Fitting a minibinder to an XRE family transcriptional regulator

A patch of greasy side chains bordered by charges poses a double problem: a binder must cover the nonpolar surface while leaving the charged groups either paired or in water. The target here, an XRE family transcriptional regulator from Chitinophagaceae, presents such a patch. All structures and binding outcomes below are computer predictions, not measurements.

Target sequence: MENSRYPNKLKLFRTCFGYSQKKVVTMLGLTDTSILSRWEHGLTTPRLDHVFLLARMYHSTPHELFDCLWEAAGNEHSLSGQFDHSNSQQSFSP

Starting binder, 84 residues: MSKSKKHMKLADLVKELEKFKSDEEAAKYIVENQPVSKKKLDDFKEFSELYINGRAGKIKKPSKEEAEKVLVILKKAKILYEQQ

Predicted complex (target, then binder):
Amino acid sequence: MENSRYPNKLKLFRTCFGYSQKKVVTMLGLTDTSILSRWEHGLTTPRLDHVFLLARMYHSTPHELFDCLWEAAGNEHSLSGQFDHSNSQQSFSP
Amino acid sequence: MSKSKKHMKLADLVKELEKFKSDEEAAKYIVENQPVSKKKLDDFKEFSELYINGRAGKIKKPSKEEAEKVLVILKKAKILYEQQ
Repeated sequence: MENSRYPNKLKLFRTCFGYSQKKVVTMLGLTDTSILSRWEHGLTTPRLDHVFLLARMYHSTPHELFDCLWEAAGNEHSLSGQFDHSNSQQSFSP
Repeated sequence: MSKSKKHMKLADLVKELEKFKSDEEAAKYIVENQPVSKKKLDDFKEFSELYINGRAGKIKKPSKEEAEKVLVILKKAKILYEQQ
């Protein structure tokens, strides 16, 4: 657990909103809570469509839920010129 | 005997803490009575920070003001835990 492959805030948001794993997988149109458990532990990642659904359910954004991946992508690709409008303070950096 | 900490959401904690007249009393209650585990307290603290900063006006329960008050209480409770 310490070295999750895909660190994320899925379990944090689910539990603090008081949702069971079964409720969430049902809302996603899935039947097996083990897949959500694997996502929450960072063992695998959800498909993009599930990421958007989770973000909507948790009143969040994909980059907030997967902030480590978001930061890694920004650093690796030097996206500062496009998304880092220095005067805007509207950057969604985690 | 109630096991209130199983699936307690942030809004539930807000409601439980309303009965205390000061933030210090609420924080002491958390430490002494442990209505949530230390791990859950850390989770609620982190979640409250994200909630306040990213959810302005998006949902009503808890309100931003309620989340801000609970965050103050959780910070005080964490300090008290560290003094033990």

On the target, Leu12, Phe13, Thr15, Cys16 and Phe17 form a mostly nonpolar helical face, with Lys9, Gly18, Ser20, His59, Glu64 and Asp67 around it. The binder lays its third helix across this face, with Phe47 in the middle. Its residues near the N-terminus reach target Cys16 and Phe17, and the loop after the third helix reaches target His59 and Glu64. Each variant is built on the best design so far and compared with it.

The first variant combines H7N and D43L. Binder His7 only grazes target Gly18, while Asp43 rests against target Leu12. The predicted consequence is weakened binding. The variant has no reliable placement on the target, so its contacts cannot be read and neither mutation can be singled out. The starting design stays.

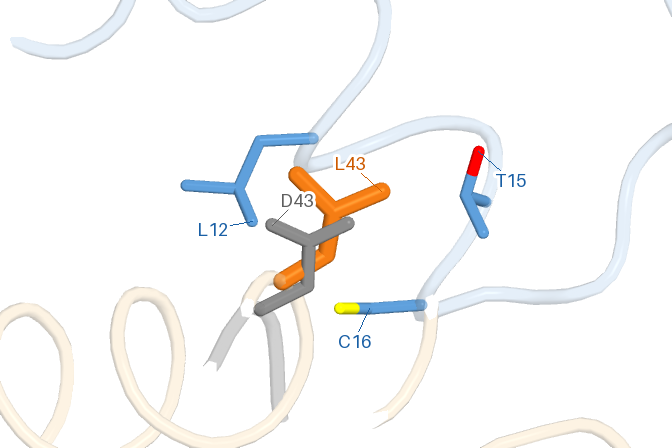
D43L beside target Leu12, Thr15 and Cys16, with the old side chain gray, the new one orange and target residues blue. Each close-up shows one of several predicted models, with close polar atoms joined by dashes; some don't hold up in repeat predictions, and the text doesn't count them.

Next come F47Y and K58R. Binder Phe47 sits among target Leu12, Phe13, Cys16 and Phe17, and Lys58 has no lasting contact. The computed call is that binding is down. The complex is too uncertain to inspect, and both mutations are dropped. Tyrosine may bring a hydroxyl into nonpolar surroundings that offer it no partner, though K58R could also contribute.

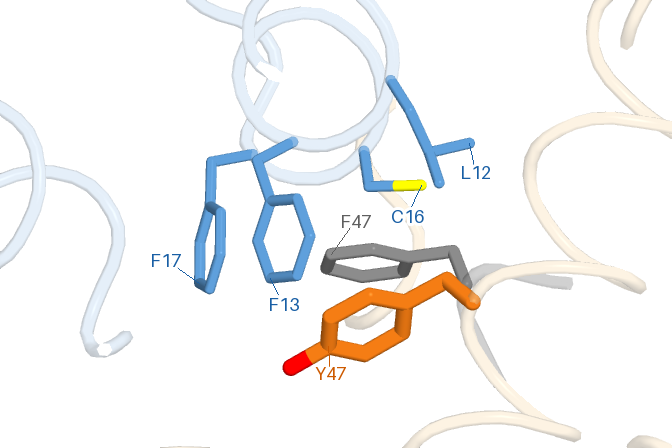
F47Y with target Leu12, Phe13, Cys16 and Phe17.

D43L is now paired with K45I. Binder Asp43 lies on target Leu12, and Lys45 makes no steady contact. With these mutations, the binder is expected to bind better. Leu43 covers target Thr15 as well as Leu12, while Ile45 stays off the target. Binder Ala56 gains contact with target Phe13, Gly57 forms a backbone hydrogen bond to target Glu64, and Lys40 trades its hydrogen bond to target Thr15 for packing. Binder Phe47 and Ile59 slip off target Phe17 and His59, respectively. Replacing a carboxylate beside a leucine with hydrocarbon plausibly helps, but K45I may share the credit. Both are carried forward.

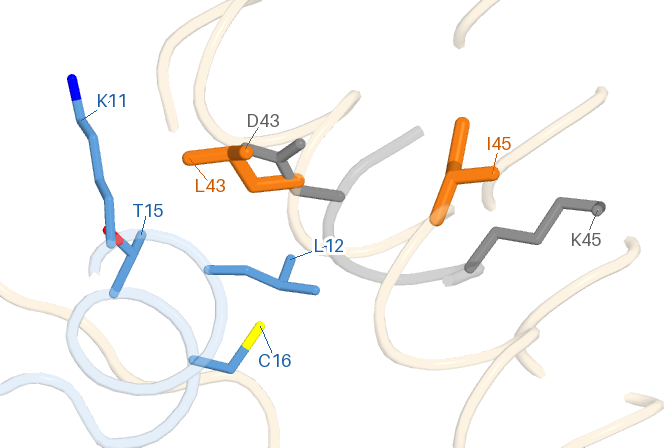
D43L and K45I with target Lys11, Leu12, Thr15 and Cys16.

D23P changes a residue in the binder's second helix that has no stable contact with the target. This variant is predicted to bind more strongly than the best design so far. Pro23 makes no contact either, so the interface does not explain the gain. Proline restricts the backbone and often suits the start of a helix, which might steady the fold. It is kept.

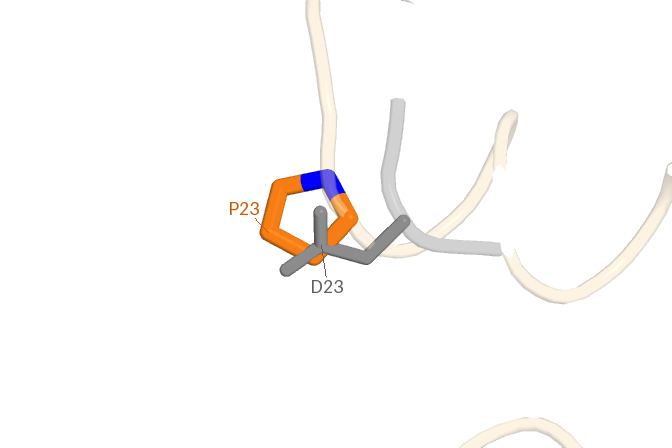
D23P, with no target residue near enough to draw.

The next variant carries S4F, L10H and I59V. Binder Ser4 is free of the target, Leu10 lies against target Cys16 with a hydrogen bond between their backbones, and Ile59 is back on target His59. The modelled interaction gains strength. Phe4 stays free, His10 preserves both interactions with Cys16, and Val59 reaches target Phe17 as well as His59. Binder His7 also settles onto target Gly18. A closer fit at the edges may be responsible, though no single mutation can be credited. All three are retained.

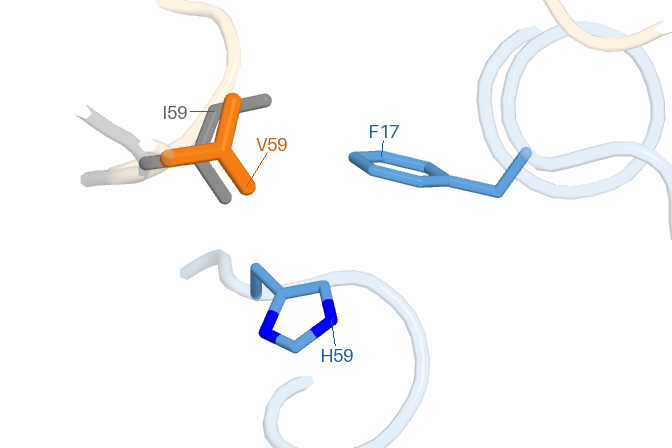
I59V with target Phe17 and His59.

K9E and A56N alter binder residues that touch aromatic rings: Lys9 lies on target Phe17, and Ala56 on target Phe13. The expected consequence is greatly weakened binding. No dependable complex emerges, and the pair is discarded. Lysine can lay a long hydrocarbon stem along a ring, whereas glutamate has a shorter stem and the opposite charge. Asparagine likewise puts a polar group where a methyl sat, so either change could be costly.

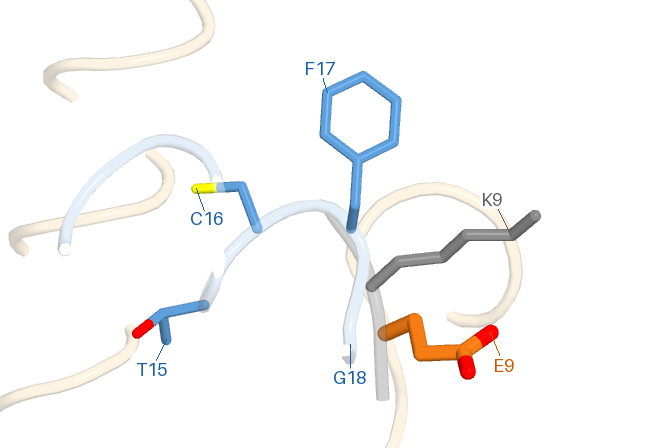
K9E with target Thr15, Cys16, Phe17 and Gly18.

E46L and F47L change neighbors on the third helix. Binder Glu46 forms a salt bridge with target Lys9 and leans on Leu12, while Phe47 spans target Leu12, Phe13, Cys16 and, once again, Phe17. The prediction is that binding is sharply down. The binder's position becomes uncertain, and neither leucine is kept. Leucine cannot pair with a charge or reproduce a broad, flat ring, which suggests that nonpolar character alone is not enough here.

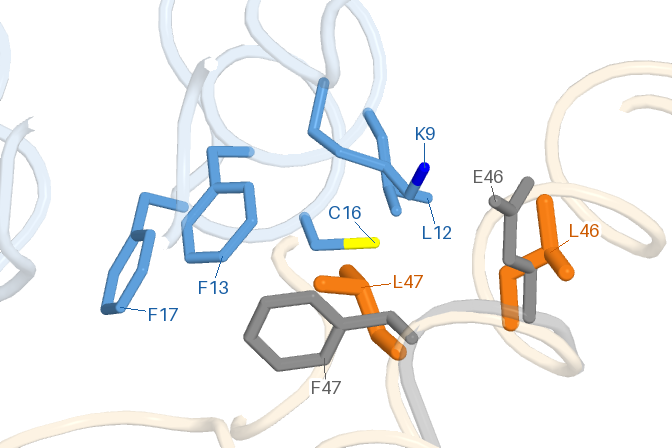
E46L and F47L overlaid on the earlier pose, with target Lys9, Leu12, Phe13, Cys16 and Phe17.

K9F and F47V add a ring at one position and remove one at another. Binder Lys9 touches target Phe17, as does Phe47 from the middle of the patch. If both changes are made, the binder is predicted to bind far worse. The model cannot place this variant with confidence, and it is set aside. Valine is probably too short to span the patch, and any effect of Phe9 cannot be separated from that.

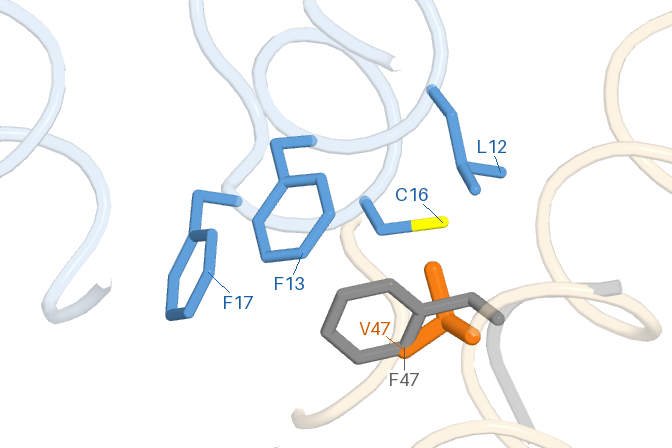
F47V overlaid on the earlier pose, with target Leu12, Phe13, Cys16 and Phe17.

H10I and F44Y both act beside target Cys16. Binder His10 contacts it through packing and a backbone hydrogen bond, and Phe44 touches it along with target Thr15. This variant is computed to bind less strongly than the best design so far. Ile10 and Tyr44 preserve all those contacts, which leaves the decline unexplained. His10 and Phe44 remain.

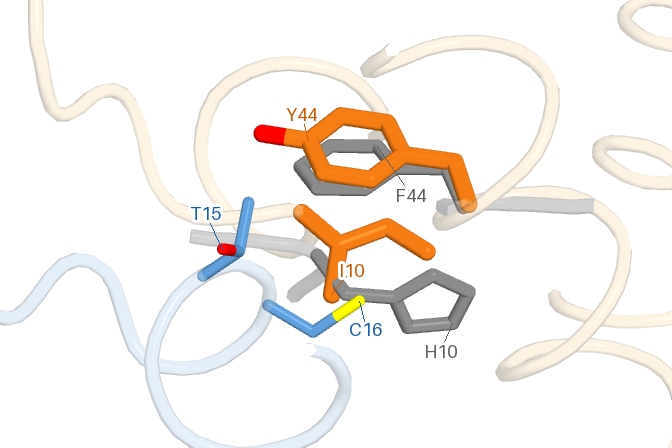
H10I and F44Y with target Thr15 and Cys16.

H7D and H10E replace two binder histidines with acids. His7 now rests on target Gly18 and Ser20, and His10 on target Cys16. The modelled interaction loses much of its strength. There is no trustworthy arrangement to examine, and the histidines stay. Carboxylates are costly to strip of water, and none of these target residues offers a positive charge in return.

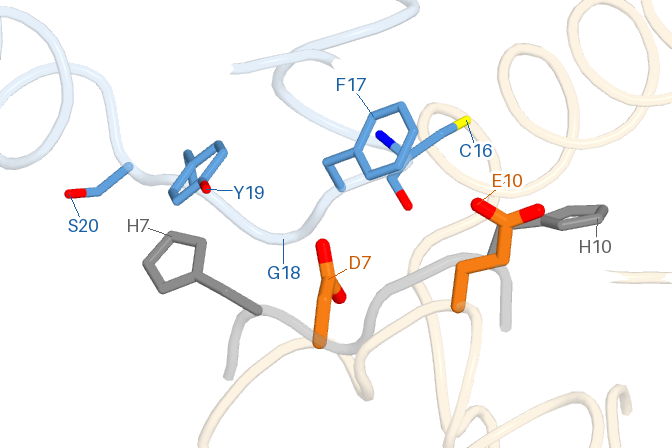
H7D and H10E overlaid on the earlier pose, with target residues Cys16 through Ser20.

H7Y, L43E and E46K come together. Binder His7 contacts target Gly18 and Ser20, Leu43 covers target Leu12 and Thr15, and Glu46 pairs with target Lys9. The predicted consequence is severely weakened binding. With no clear docking, the causes can only be inferred: Lys46 would face a like charge, and Glu43 would put an acid against target Leu12. The effect of Tyr7 is unknown. None is adopted.

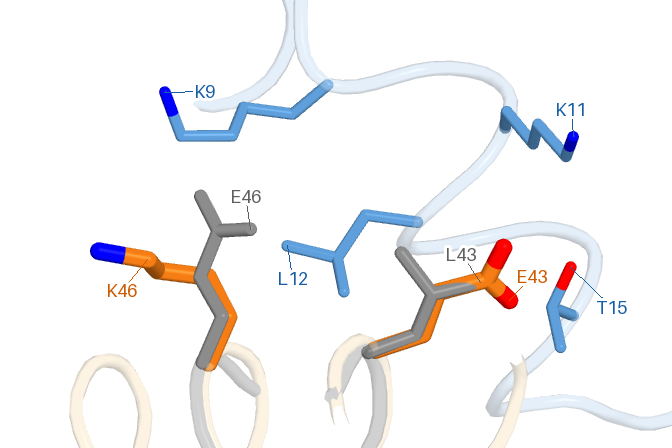
L43E and E46K overlaid on the earlier pose, with target Lys9, Lys11, Leu12 and Thr15.

The following variant has F47R and G57P. Binder Phe47 occupies the nonpolar center, and the backbone of Gly57 hydrogen bonds to target Glu64. The computed call is that binding is far down. The complex is poorly defined, and the variant is dropped. Arginine would bury a charge among nonpolar side chains, while proline lacks a backbone NH to donate and would constrain the loop. Either might be enough.

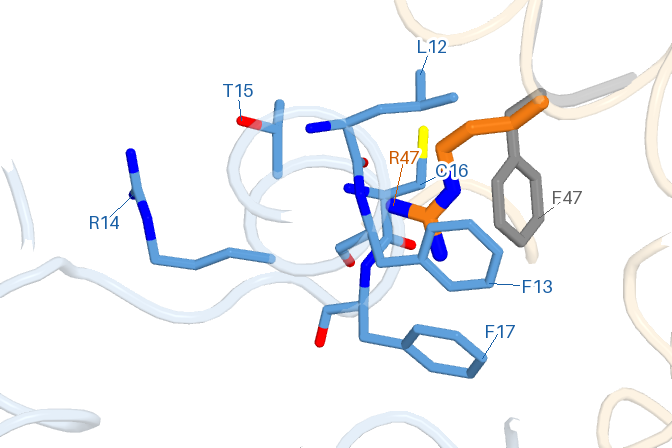
F47R overlaid on the earlier pose, with target residues Leu12 through Phe17.

H7N is now made alone, replacing the binder histidine that lies on target Gly18 and Ser20. With this mutation, the binder is expected to bind much worse. Asn7 keeps Gly18 but no longer reaches Ser20, and binder Phe47 loses target Phe17. The histidine ring seems to cover this loop in a way the smaller amide cannot, perhaps helping to seat the central helix too. H7N may therefore also account for the first variant's decline. His7 stays.

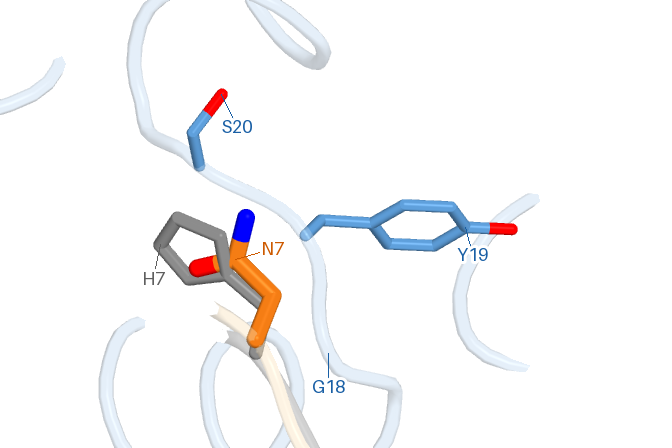
H7N with target Gly18, Tyr19 and Ser20.

F47M is combined with R55E. Binder Phe47 lies across the central patch, while Arg55 only brushes target Phe13, Glu64 and Asp67. This variant is predicted to bind far less strongly than the best design so far. Its placement is unreliable, and it is not kept. Methionine is nonpolar but more flexible than a ring, and Glu55 would bring negative charge toward two target acids.

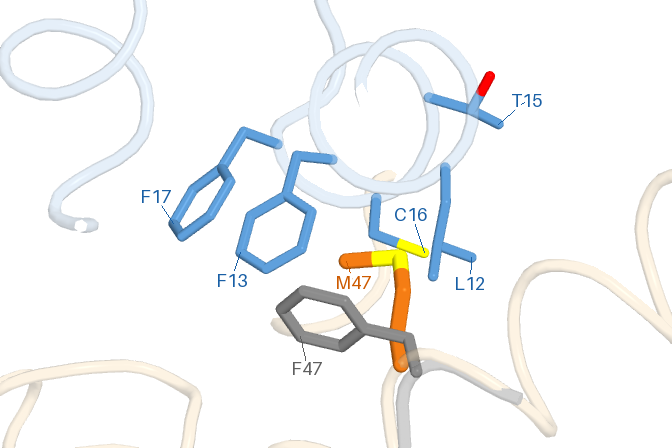
F47M overlaid on the earlier pose, with target Leu12, Phe13, Thr15, Cys16 and Phe17.

Next are L43D, K58L and K60P. Binder Leu43 sits on target Leu12 and Thr15, Lys58 shares a backbone hydrogen bond with target His59, and Lys60 has no persistent contact. The computed interaction loses a great deal of strength. No convincing complex forms, and all three are left behind. Restoring aspartate probably gives up nonpolar cover, but the other mutations could also reshape the loop that meets target His59.

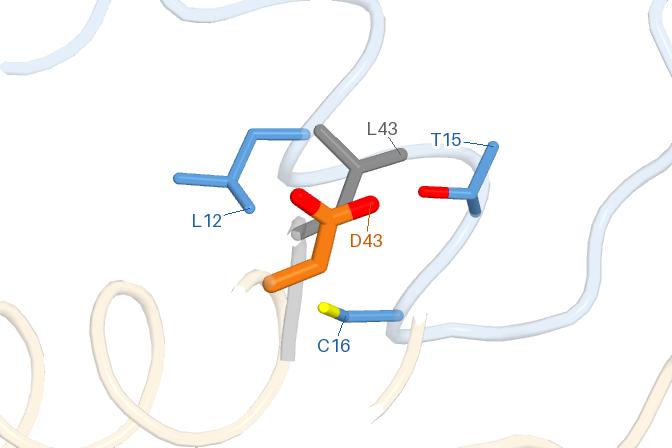
L43D with target Leu12, Thr15 and Cys16.

L41I and N53E change residues of the binder's third helix that do not steadily touch the target. The predicted consequence is strengthened binding. Neither new side chain makes a lasting contact, while binder Phe44 lets go of target Thr15 and Val59 of target Phe17. The contacts do not account for the gain, which might arise within the binder's own fold. Both mutations are carried forward.

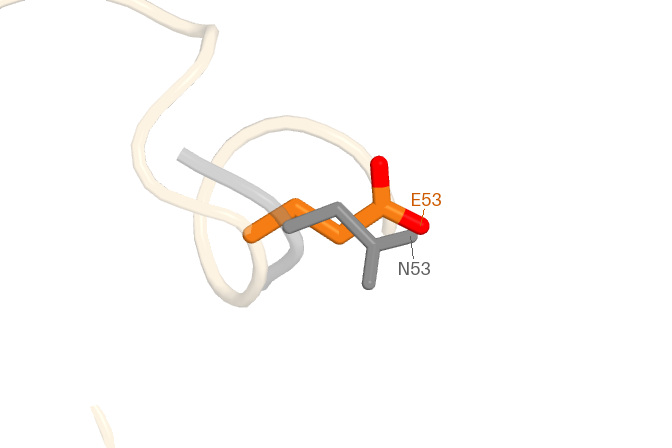
N53E, with no target residue within drawing range.

K9Q is paired with G57K. Binder Lys9 rests on target Phe17, and Gly57 now only skims target Phe13, His59 and Ser60. The modelled call is that binding is steeply down. Gln9 still touches Phe17, Lys57 grazes target Phe17 and His59, and binder Leu50 picks up target Phe13. However, the backbone hydrogen bond between binder Lys58 and target His59 disappears. Glycine may permit a loop shape that lysine disfavors, although losing the charge at binder position 9 could matter too. Neither is kept.

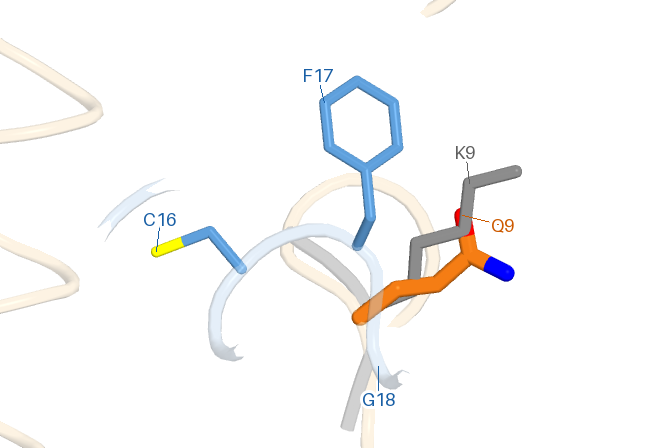
K9Q with target Cys16, Phe17 and Gly18.

L43T and V59N make two contact residues more polar. Binder Leu43 covers target Leu12 and Thr15, and Val59 lies against target His59. If these mutations are made, the binder is expected to bind far worse. The model finds no secure position for it, and both are rejected. The likely cost is lost nonpolar cover, at one position or both.

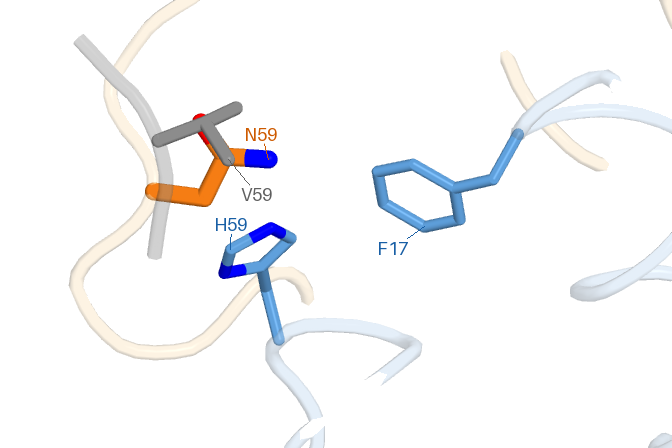
V59N overlaid on the earlier pose, with target Phe17 and His59.

The best design overall carries S4F, L10H, D23P, L41I, D43L, K45I, N53E and I59V. Its interface is modelled with confidence, and it is predicted to bind far better than the starting design.

Final sequence: MSKFKKHMKHADLVKELEKFKSPEEAAKYIVENQPVSKKKIDLFIEFSELYIEGRAGKVKKPSKEEAEKVLVILKKAKILYEQQ

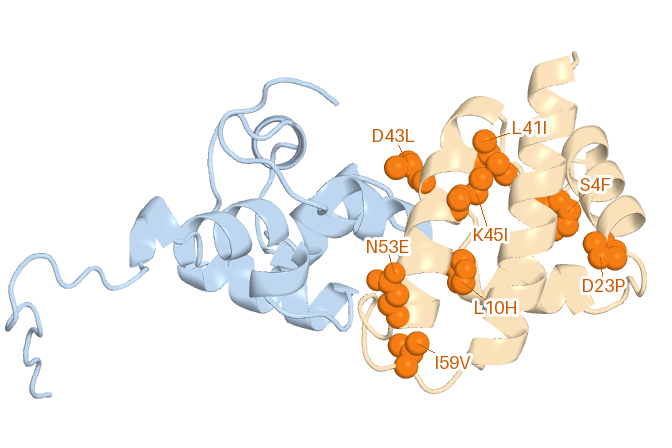
The final complex, with the target pale blue, the binder pale orange and the side chains that differ from the start as orange spheres.

The predictions favor a nonpolar center on the binder: Phe47 across target Leu12, Phe13, Cys16 and Phe17, flanked by Leu43 on target Leu12 and Thr15 and by Phe44 on target Cys16. At the rim they favor complementary charges, with binder Glu46 meeting target Lys9 and Arg55 meeting target Asp67 in the final model. Near the binder's N-terminus, they favor the His7 ring on target Gly18 and Ser20, the long Lys9 side chain on target Phe17, and His10 holding a backbone hydrogen bond to target Cys16. In the loop after the third helix, they favor small Ala56 against target Phe13, glycine at 57, and the Lys58 backbone and nonpolar Val59 against target His59.

The clearest thing to avoid is H7N, which lowers predicted binding on its own. The other cautions rest on combined mutations and are less certain: replacing the phenylalanine at binder position 47, putting polar groups at 43, 56 or 59, reversing the rim charges, placing acids at 7, 9 or 10, and giving up the glycine at 57.